Side-chain swaps in a minibinder against an Hcp1 family protein

Target, an Hcp1 family type VI secretion system effector from Pseudomonadota: MAQGDMFLKIESARQGAIKGEAQDENHKDEIDVNDWSWGMQAKTTLSGGGASPKATLNELNIVKQVDSASTGLMSAMRNNDLIKKAVLTVRKAGGTPHEYFKISIEKGRITALDVDTSNFSSSGDLSERLSLAFQKISVEYVPQGPDGLPQGSMLFDAEIS

Starting binder, 63 residues: GLRLSDPLSPAQLRRLRAAARAQFRRMARRRGYTPGRYRARSREFFDLLDLLREMYAARRRAQ

Backbone model:
Amino acid sequence: MAQGDMFLKIESARQGAIKGEAQDENHKDEIDVNDWSWGMQAKTTLSGGGASPKATLNELNIVKQVDSASTGLMSAMRNNDLIKKAVLTVRKAGGTPHEYFKISIEKGRITALDVDTSNFSSSGDLSERLSLAFQKISVEYVPQGPDGLPQGSMLFDAEIS
Amino acid sequence: GLRLSDPLSPAQLRRLRAAARAQFRRMARRRGYTPGRYRARSREFFDLLDLLREMYAARRRAQ
Repeated sequence: MAQGDMFLKIESARQGAIKGEAQDENHKDEIDVNDWSWGMQAKTTLSGGGASPKATLNELNIVKQVDSASTGLMSAMRNNDLIKKAVLTVRKAGGTPHEYFKISIEKGRITALDVDTSNFSSSGDLSERLSLAFQKISVEYVPQGPDGLPQGSMLFDAEIS
Repeated sequence: GLRLSDPLSPAQLRRLRAAARAQFRRMARRRGYTPGRYRARSREFFDLLDLLREMYAARRRAQ
């Protein structure tokens, strides 16, 4: 498993940046992420066209090891902190690292935070899972060209209001 | 695995807390905590863990 290839930067209005243990030069003190998920659902679009219901945007889910950010995240949930912004960065490892996928949320809340003893392959005895609701989400995909350089980005934005 | 949000027997809770202590010790070594910092940060962590556990227990009773 390539270490240090997914990072979460998260900022609480009350606490400021909630710092993790990432050592990467470009993501220092961010949170090392083991896994994540996000998605959308539309209930009726497969029926071929009538009035479409709005898409339902799932919360952003993060799996990480318990680390130095954990108490700040627990506090943010207990105090219902406004999460001003959180940015998940996904990087392709290698000799020419490429950040090909980013999810940014704004005006979020931590809606779930759980710990369990499930081991991930990386080494943790204790995992932490959090869910982030949001008012706004942005998704960016940046393809990599054959020379290893980034190409133009592809963007999706959505707001919940 | 043993989840904090699930109802846990006393033995299961002891196992989860032991895993948490092991993880916190590894983190403290990585971060170079002094003994005073270790004790303060450890107490904060376990107090918040216990509060989360009670929050989940209360949610289950309300359902």

The site comprised a target helix bearing T71, M74, M77 and R78, a largely extended stretch from L113 to T117, and loops bearing E21, V66 to S68, D125 and L126. The binder's N-terminal loop lay along the extended stretch, its first helix mainly faced the loops, and its second helix rested against the target helix. All structures and binding effects described here were predicted by computation, and none was measured. Each mutant was compared with the parent sequence, meaning the best design at that point.

1. Q23H altered a glutamine in the binder's first helix that hydrogen-bonded to the backbone of target V66 and lay against V66 and L126. Predicted binding was essentially unchanged, and the swap was not kept. Histidine added a hydrogen bond to the target L126 backbone and contact with D125. These gains may have been offset elsewhere, as binder M27 lost contact with target S68 and binder M55 with target M77.

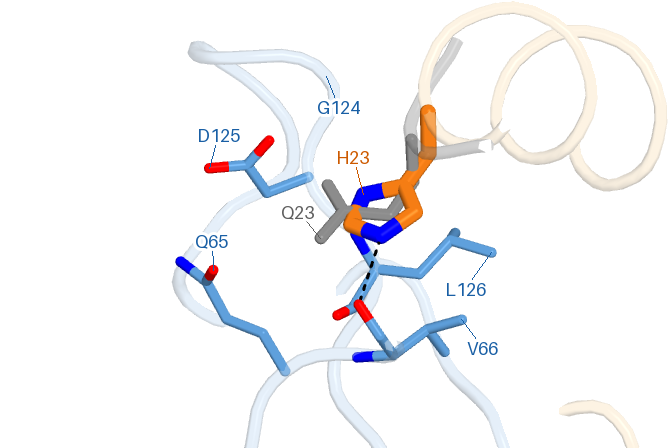
Q23H is shown with the old side chain in gray, the new one in orange, and target residues including V66, D125 and L126 in blue. Each close-up shows one of several predicted models, with close polar atoms joined by dashes; the discussion ignores those that don't recur across predictions.

2. L4M replaced a leucine in the binder's N-terminal loop that made backbone hydrogen bonds to target D114 and V115 and nestled against V115. The calculation disfavored the mutant, and leucine stayed. No reliable bound arrangement emerged, but the more flexible methionine may have steadied the backbone pairing less well.

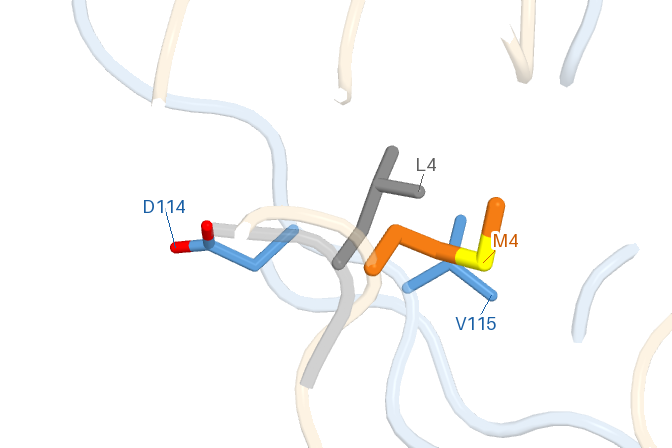
L4M is shown beside target D114 and V115.

3. M27L changed a methionine in the binder's first helix that rested on target D67 and S68. This swap was predicted to diminish binding and was dropped. The mutant could not be placed with confidence. Possibly the shorter, branched leucine could not follow the loop surface as methionine had.

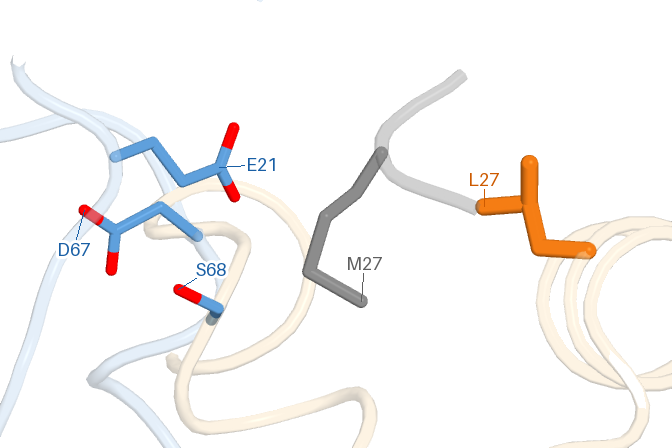
M27L is overlaid on the parent's pose near target E21, D67 and S68.

4. F45N exchanged a phenylalanine in the binder's second helix that touched target V66, T71 and M74. It was disfavored by the calculation, leaving the parent sequence in place. The modelled complex was uncertain, although a small polar amide would be expected to cover this largely nonpolar patch poorly.

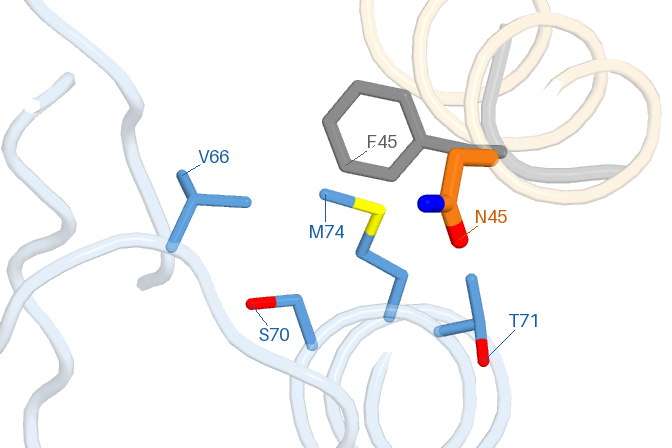
F45N is shown with target V66, S70, T71 and M74.

5. R31K substituted lysine for an arginine in the binder's first helix that leaned on target E21. The calculation was indifferent to the swap, and arginine was retained. Lysine made no persistent target contact, and binder R41 and E44 lost their contacts with target T71. The arginine's contact with E21 therefore seemed to contribute little.

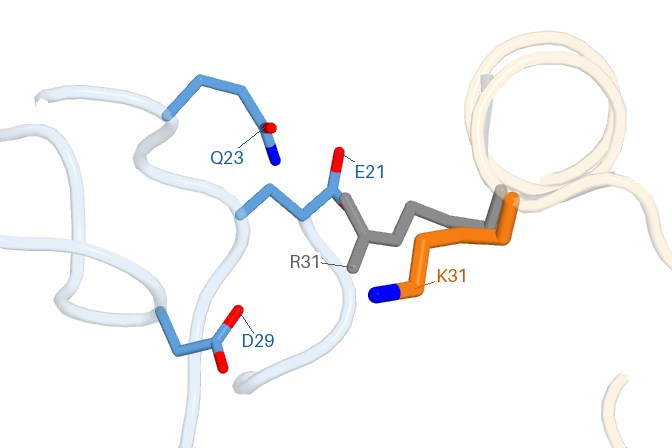
R31K is shown with the target's E21, Q23 and D29.

6. R41N replaced an arginine in the binder's second helix that hydrogen-bonded to target T71. Binding was predicted to diminish, so the mutant was set aside. Its contacts could not be assigned reliably. Asparagine may have been too short to reach T71, and it also lacked the nonpolar stem of arginine.

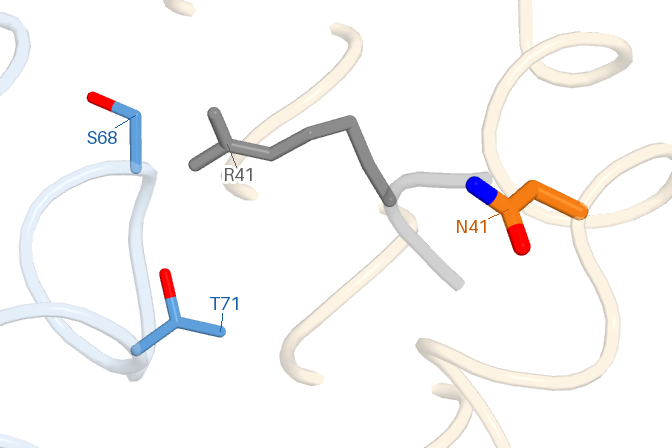
R41N is overlaid on the parent's pose beside target S68 and T71.

7. R31N placed asparagine where the binder's arginine lay against target E21. The swap was predicted to boost binding and entered the parent sequence. N31 formed a hydrogen bond to target E21. Since lysine had brought no gain, a short, well-placed hydrogen-bond donor apparently suited this position better than a long cationic chain, perhaps because neighboring binder R30 already paired with the glutamate's charge.

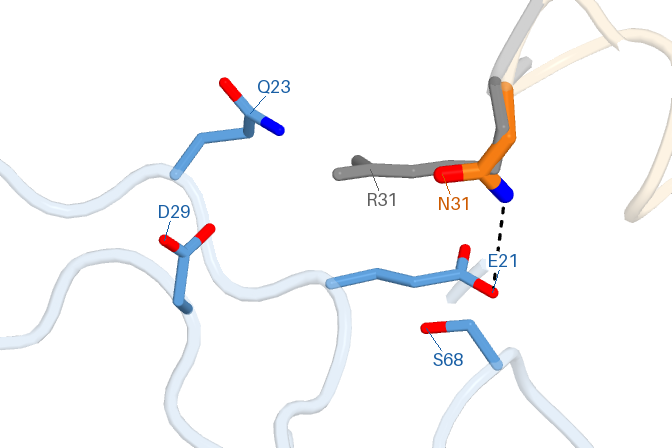
R31N is shown with the target's E21, Q23, D29 and S68.

8. L4Y, made in the parent sequence carrying N31, changed the binder leucine that paired through its backbone with target D114 and V115 and touched V115. The calculation strongly disfavored it, and it was discarded. No dependable pose was obtained. The bulky phenol ring may not have fitted beside target V115 without pulling the two backbones apart.

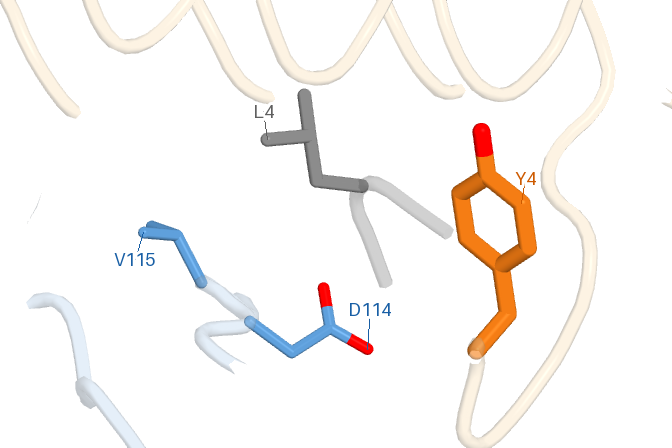
L4Y is overlaid on the parent's pose at target D114 and V115.

9. L4M was applied to the same parent sequence, in which binder L4 still lay along target D114 and V115. Predicted binding diminished sharply, and leucine was again kept. The complex was too uncertain to interpret in detail. Together, the swaps at this position suggested a need for leucine's compact, branched shape, beyond hydrophobicity alone.

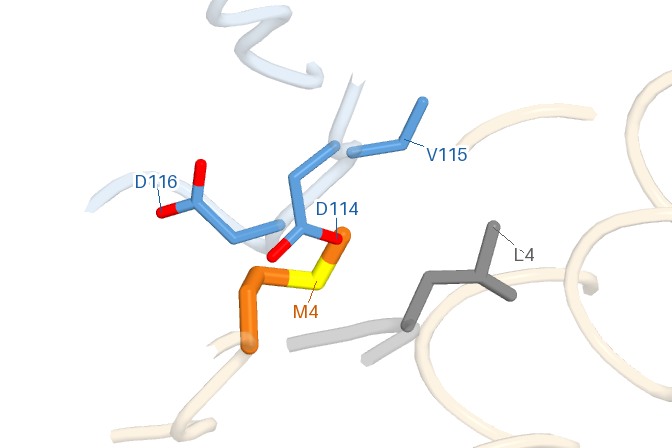
L4M is overlaid on the parent's pose alongside target D114, V115 and D116.

10. Q23H was made alongside N31. Here binder Q23 hydrogen-bonded to the backbones of target V66 and L126 and touched V66, D125 and L126. The computed effect was neutral, and the swap was not adopted. Histidine reproduced the glutamine's contacts, which probably left little to gain, while binder M27 lost its contact with target S68.

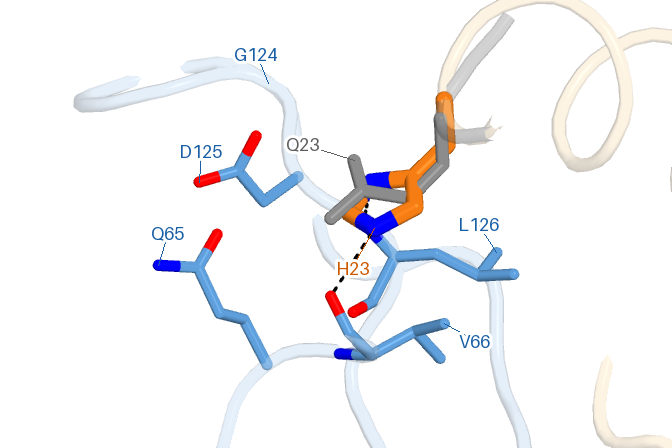
Q23H is shown among target Q65, V66, G124, D125 and L126.

11. R41F put phenylalanine in place of a binder arginine that now only grazed target T71. The calculation strongly favored this mutant, which became the parent sequence. The ring settled on target S68 and T71, while binder F45 gained contact with target S70 and binder L48 with target S75. A broad nonpolar face can cover the carbon atoms of serine and threonine, and here it probably helped seat the second helix. That reading also fitted the result with the small, polar asparagine.

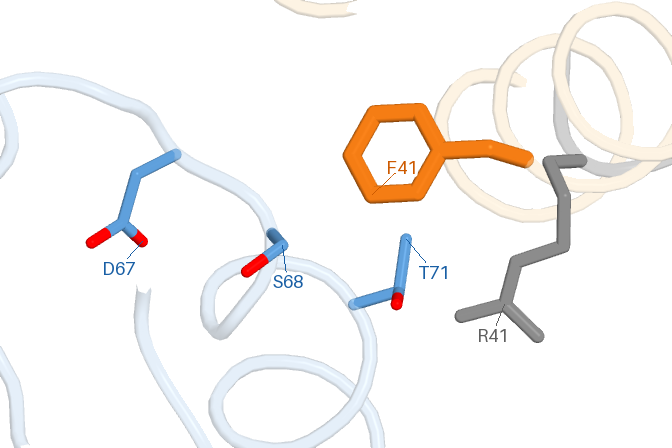
R41F is shown next to target D67, S68 and T71.

12. L48F enlarged a leucine in the binder's second helix that contacted target T71, M74 and S75. The swap was predicted to diminish binding and was not carried forward. Phenylalanine retained target M74 and S75 and reached R78, but lost T71. The ring seemed to sit farther along the target helix, fitting the space around T71 and M74 less well than leucine.

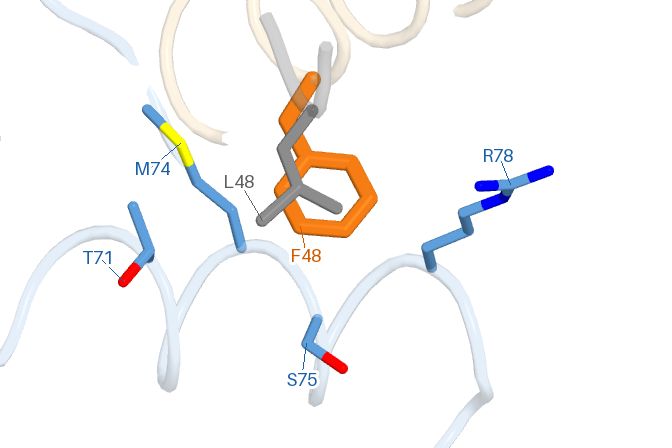
L48F is shown against target T71, M74, S75 and R78.

13. Q23H was introduced into the parent sequence carrying N31 and F41. Binder Q23 there hydrogen-bonded to the backbones of target V66 and L126 but packed only against D125. A large boost in binding was predicted, and H23 joined the parent sequence. Histidine kept those contacts and added packing against target V66 and L126. Binder A22 also met target F120, while binder F45 lost target S70. The flat ring may have filled space that glutamine left open once F41 was present. Contacts explained this only partly, since histidine had also added some in the starting binder without benefit.

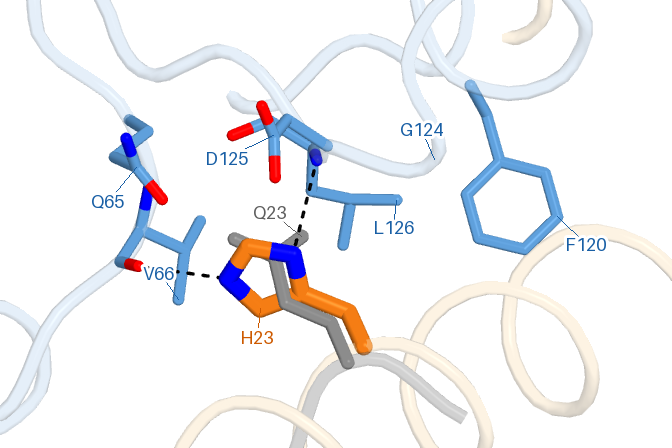
Q23H is shown with target residues including V66, F120, D125 and L126.

14. R3K changed an arginine in the binder's N-terminal loop that lay against target D116. Predicted binding stayed about level, and the parent sequence kept arginine. Lysine made the same contact, suggesting that either long, positively charged side chain could serve beside this aspartate.

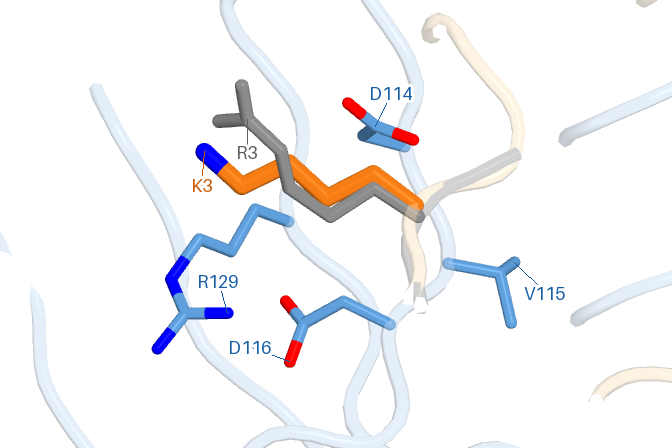
R3K is shown with target D114, V115, D116 and R129.

15. F45I replaced the binder ring that now spanned target V66, T71, M74 and V115. The mutant was strongly disfavored by the calculation and was rejected. Isoleucine reached only target T71 and M74, and binder F41, L48 and L52 lost target S68, S75 and R78, respectively. New contacts from binder F24 to target V66 and L126, and from binder L49 to target M74, evidently did not compensate. Taken with F45N, this implied that the position needed the ring's reach as well as its nonpolar character.

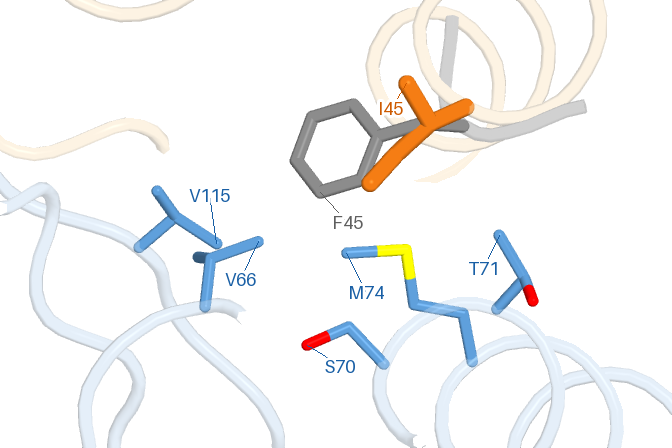
F45I is shown amid target V66, S70, T71, M74 and V115.

16. R59Y altered an arginine late in the binder's second helix that only brushed target M77 and T111. The calculation showed no clear preference, so arginine remained. Tyrosine found no stable target contact, and binder L51 lost touch with target R78. The position appeared to be peripheral to the interface.

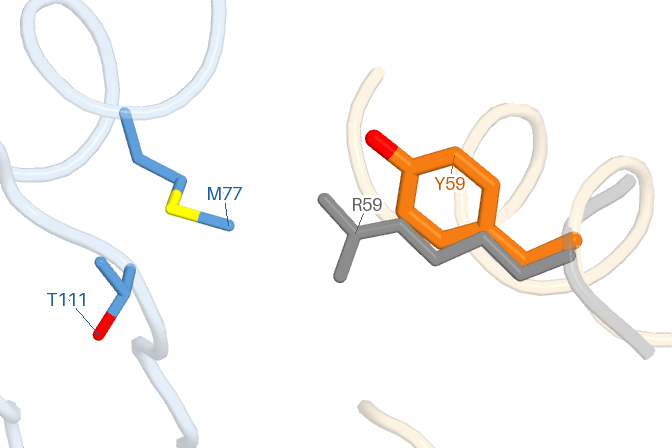
R59Y is shown near target M77 and T111.

17. F41H exchanged the binder phenylalanine lying across target D67, S68 and T71 for histidine. Binding was predicted to diminish greatly, and F41 was retained. Histidine made only glancing contact with target D67 and S68. Binder A22, N31 and L48 lost their packing against target F120, E21 and S75, respectively, although binder F24 gained target V66. Aromaticity alone thus seemed insufficient, with the smaller, more polar ring unable to hold the binder in the same register.

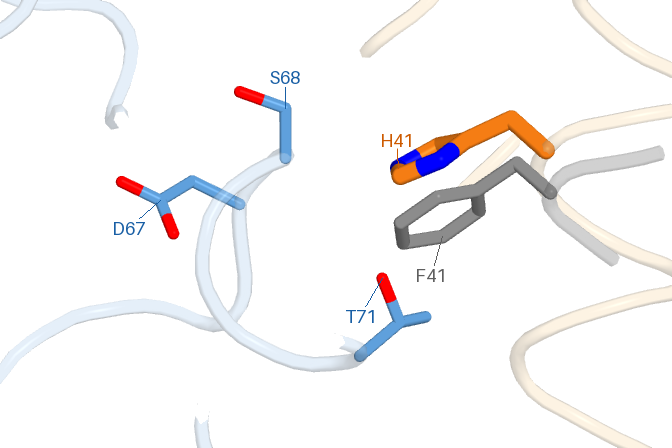
F41H is shown beside target D67, S68 and T71.

The best design carried Q23H, R31N and R41F. The calculation strongly favored it over the starting binder, and its interface was modelled with confidence.

Final binder: GLRLSDPLSPAQLRRLRAAARAHFRRMARRNGYTPGRYRAFSREFFDLLDLLREMYAARRRAQ

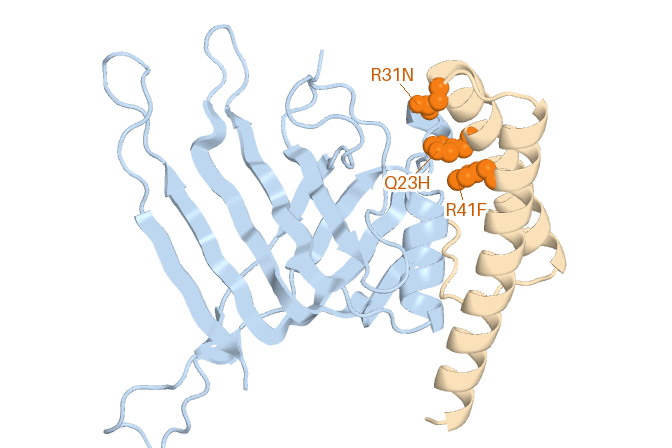
The whole final complex is shown with the target in pale blue, the binder in pale orange, and the side chains changed by Q23H, R31N and R41F as orange spheres.

Against this target, the predictions favored a nonpolar face on the binder's second helix. Phenylalanine was preferred at position 41, covering target D67, S68 and T71, and at position 45, bridging target V66, T71, M74 and V115. Leucine suited position 48 against the target helix. Binder L51, L52 and M55 extended this face over target M74, M77 and R78, although they were never varied. In the binder's N-terminal loop, the predictions favored leucine at position 4, where the backbone paired with target D114 and V115.

On the binder's first helix, the calculation preferred compact hydrogen-bonding side chains: asparagine at 31 for target E21, and histidine at 23 for the backbones of target V66 and L126. Histidine was favored only once F41 was present, so a neutral swap could merit another test after the interface had changed. Binder positions 3 and 59 tolerated lysine and tyrosine, respectively. The predictions argued against methionine or tyrosine at 4, leucine at 27, smaller polar residues at 41, smaller side chains at 45 whether polar or nonpolar, and phenylalanine at 48.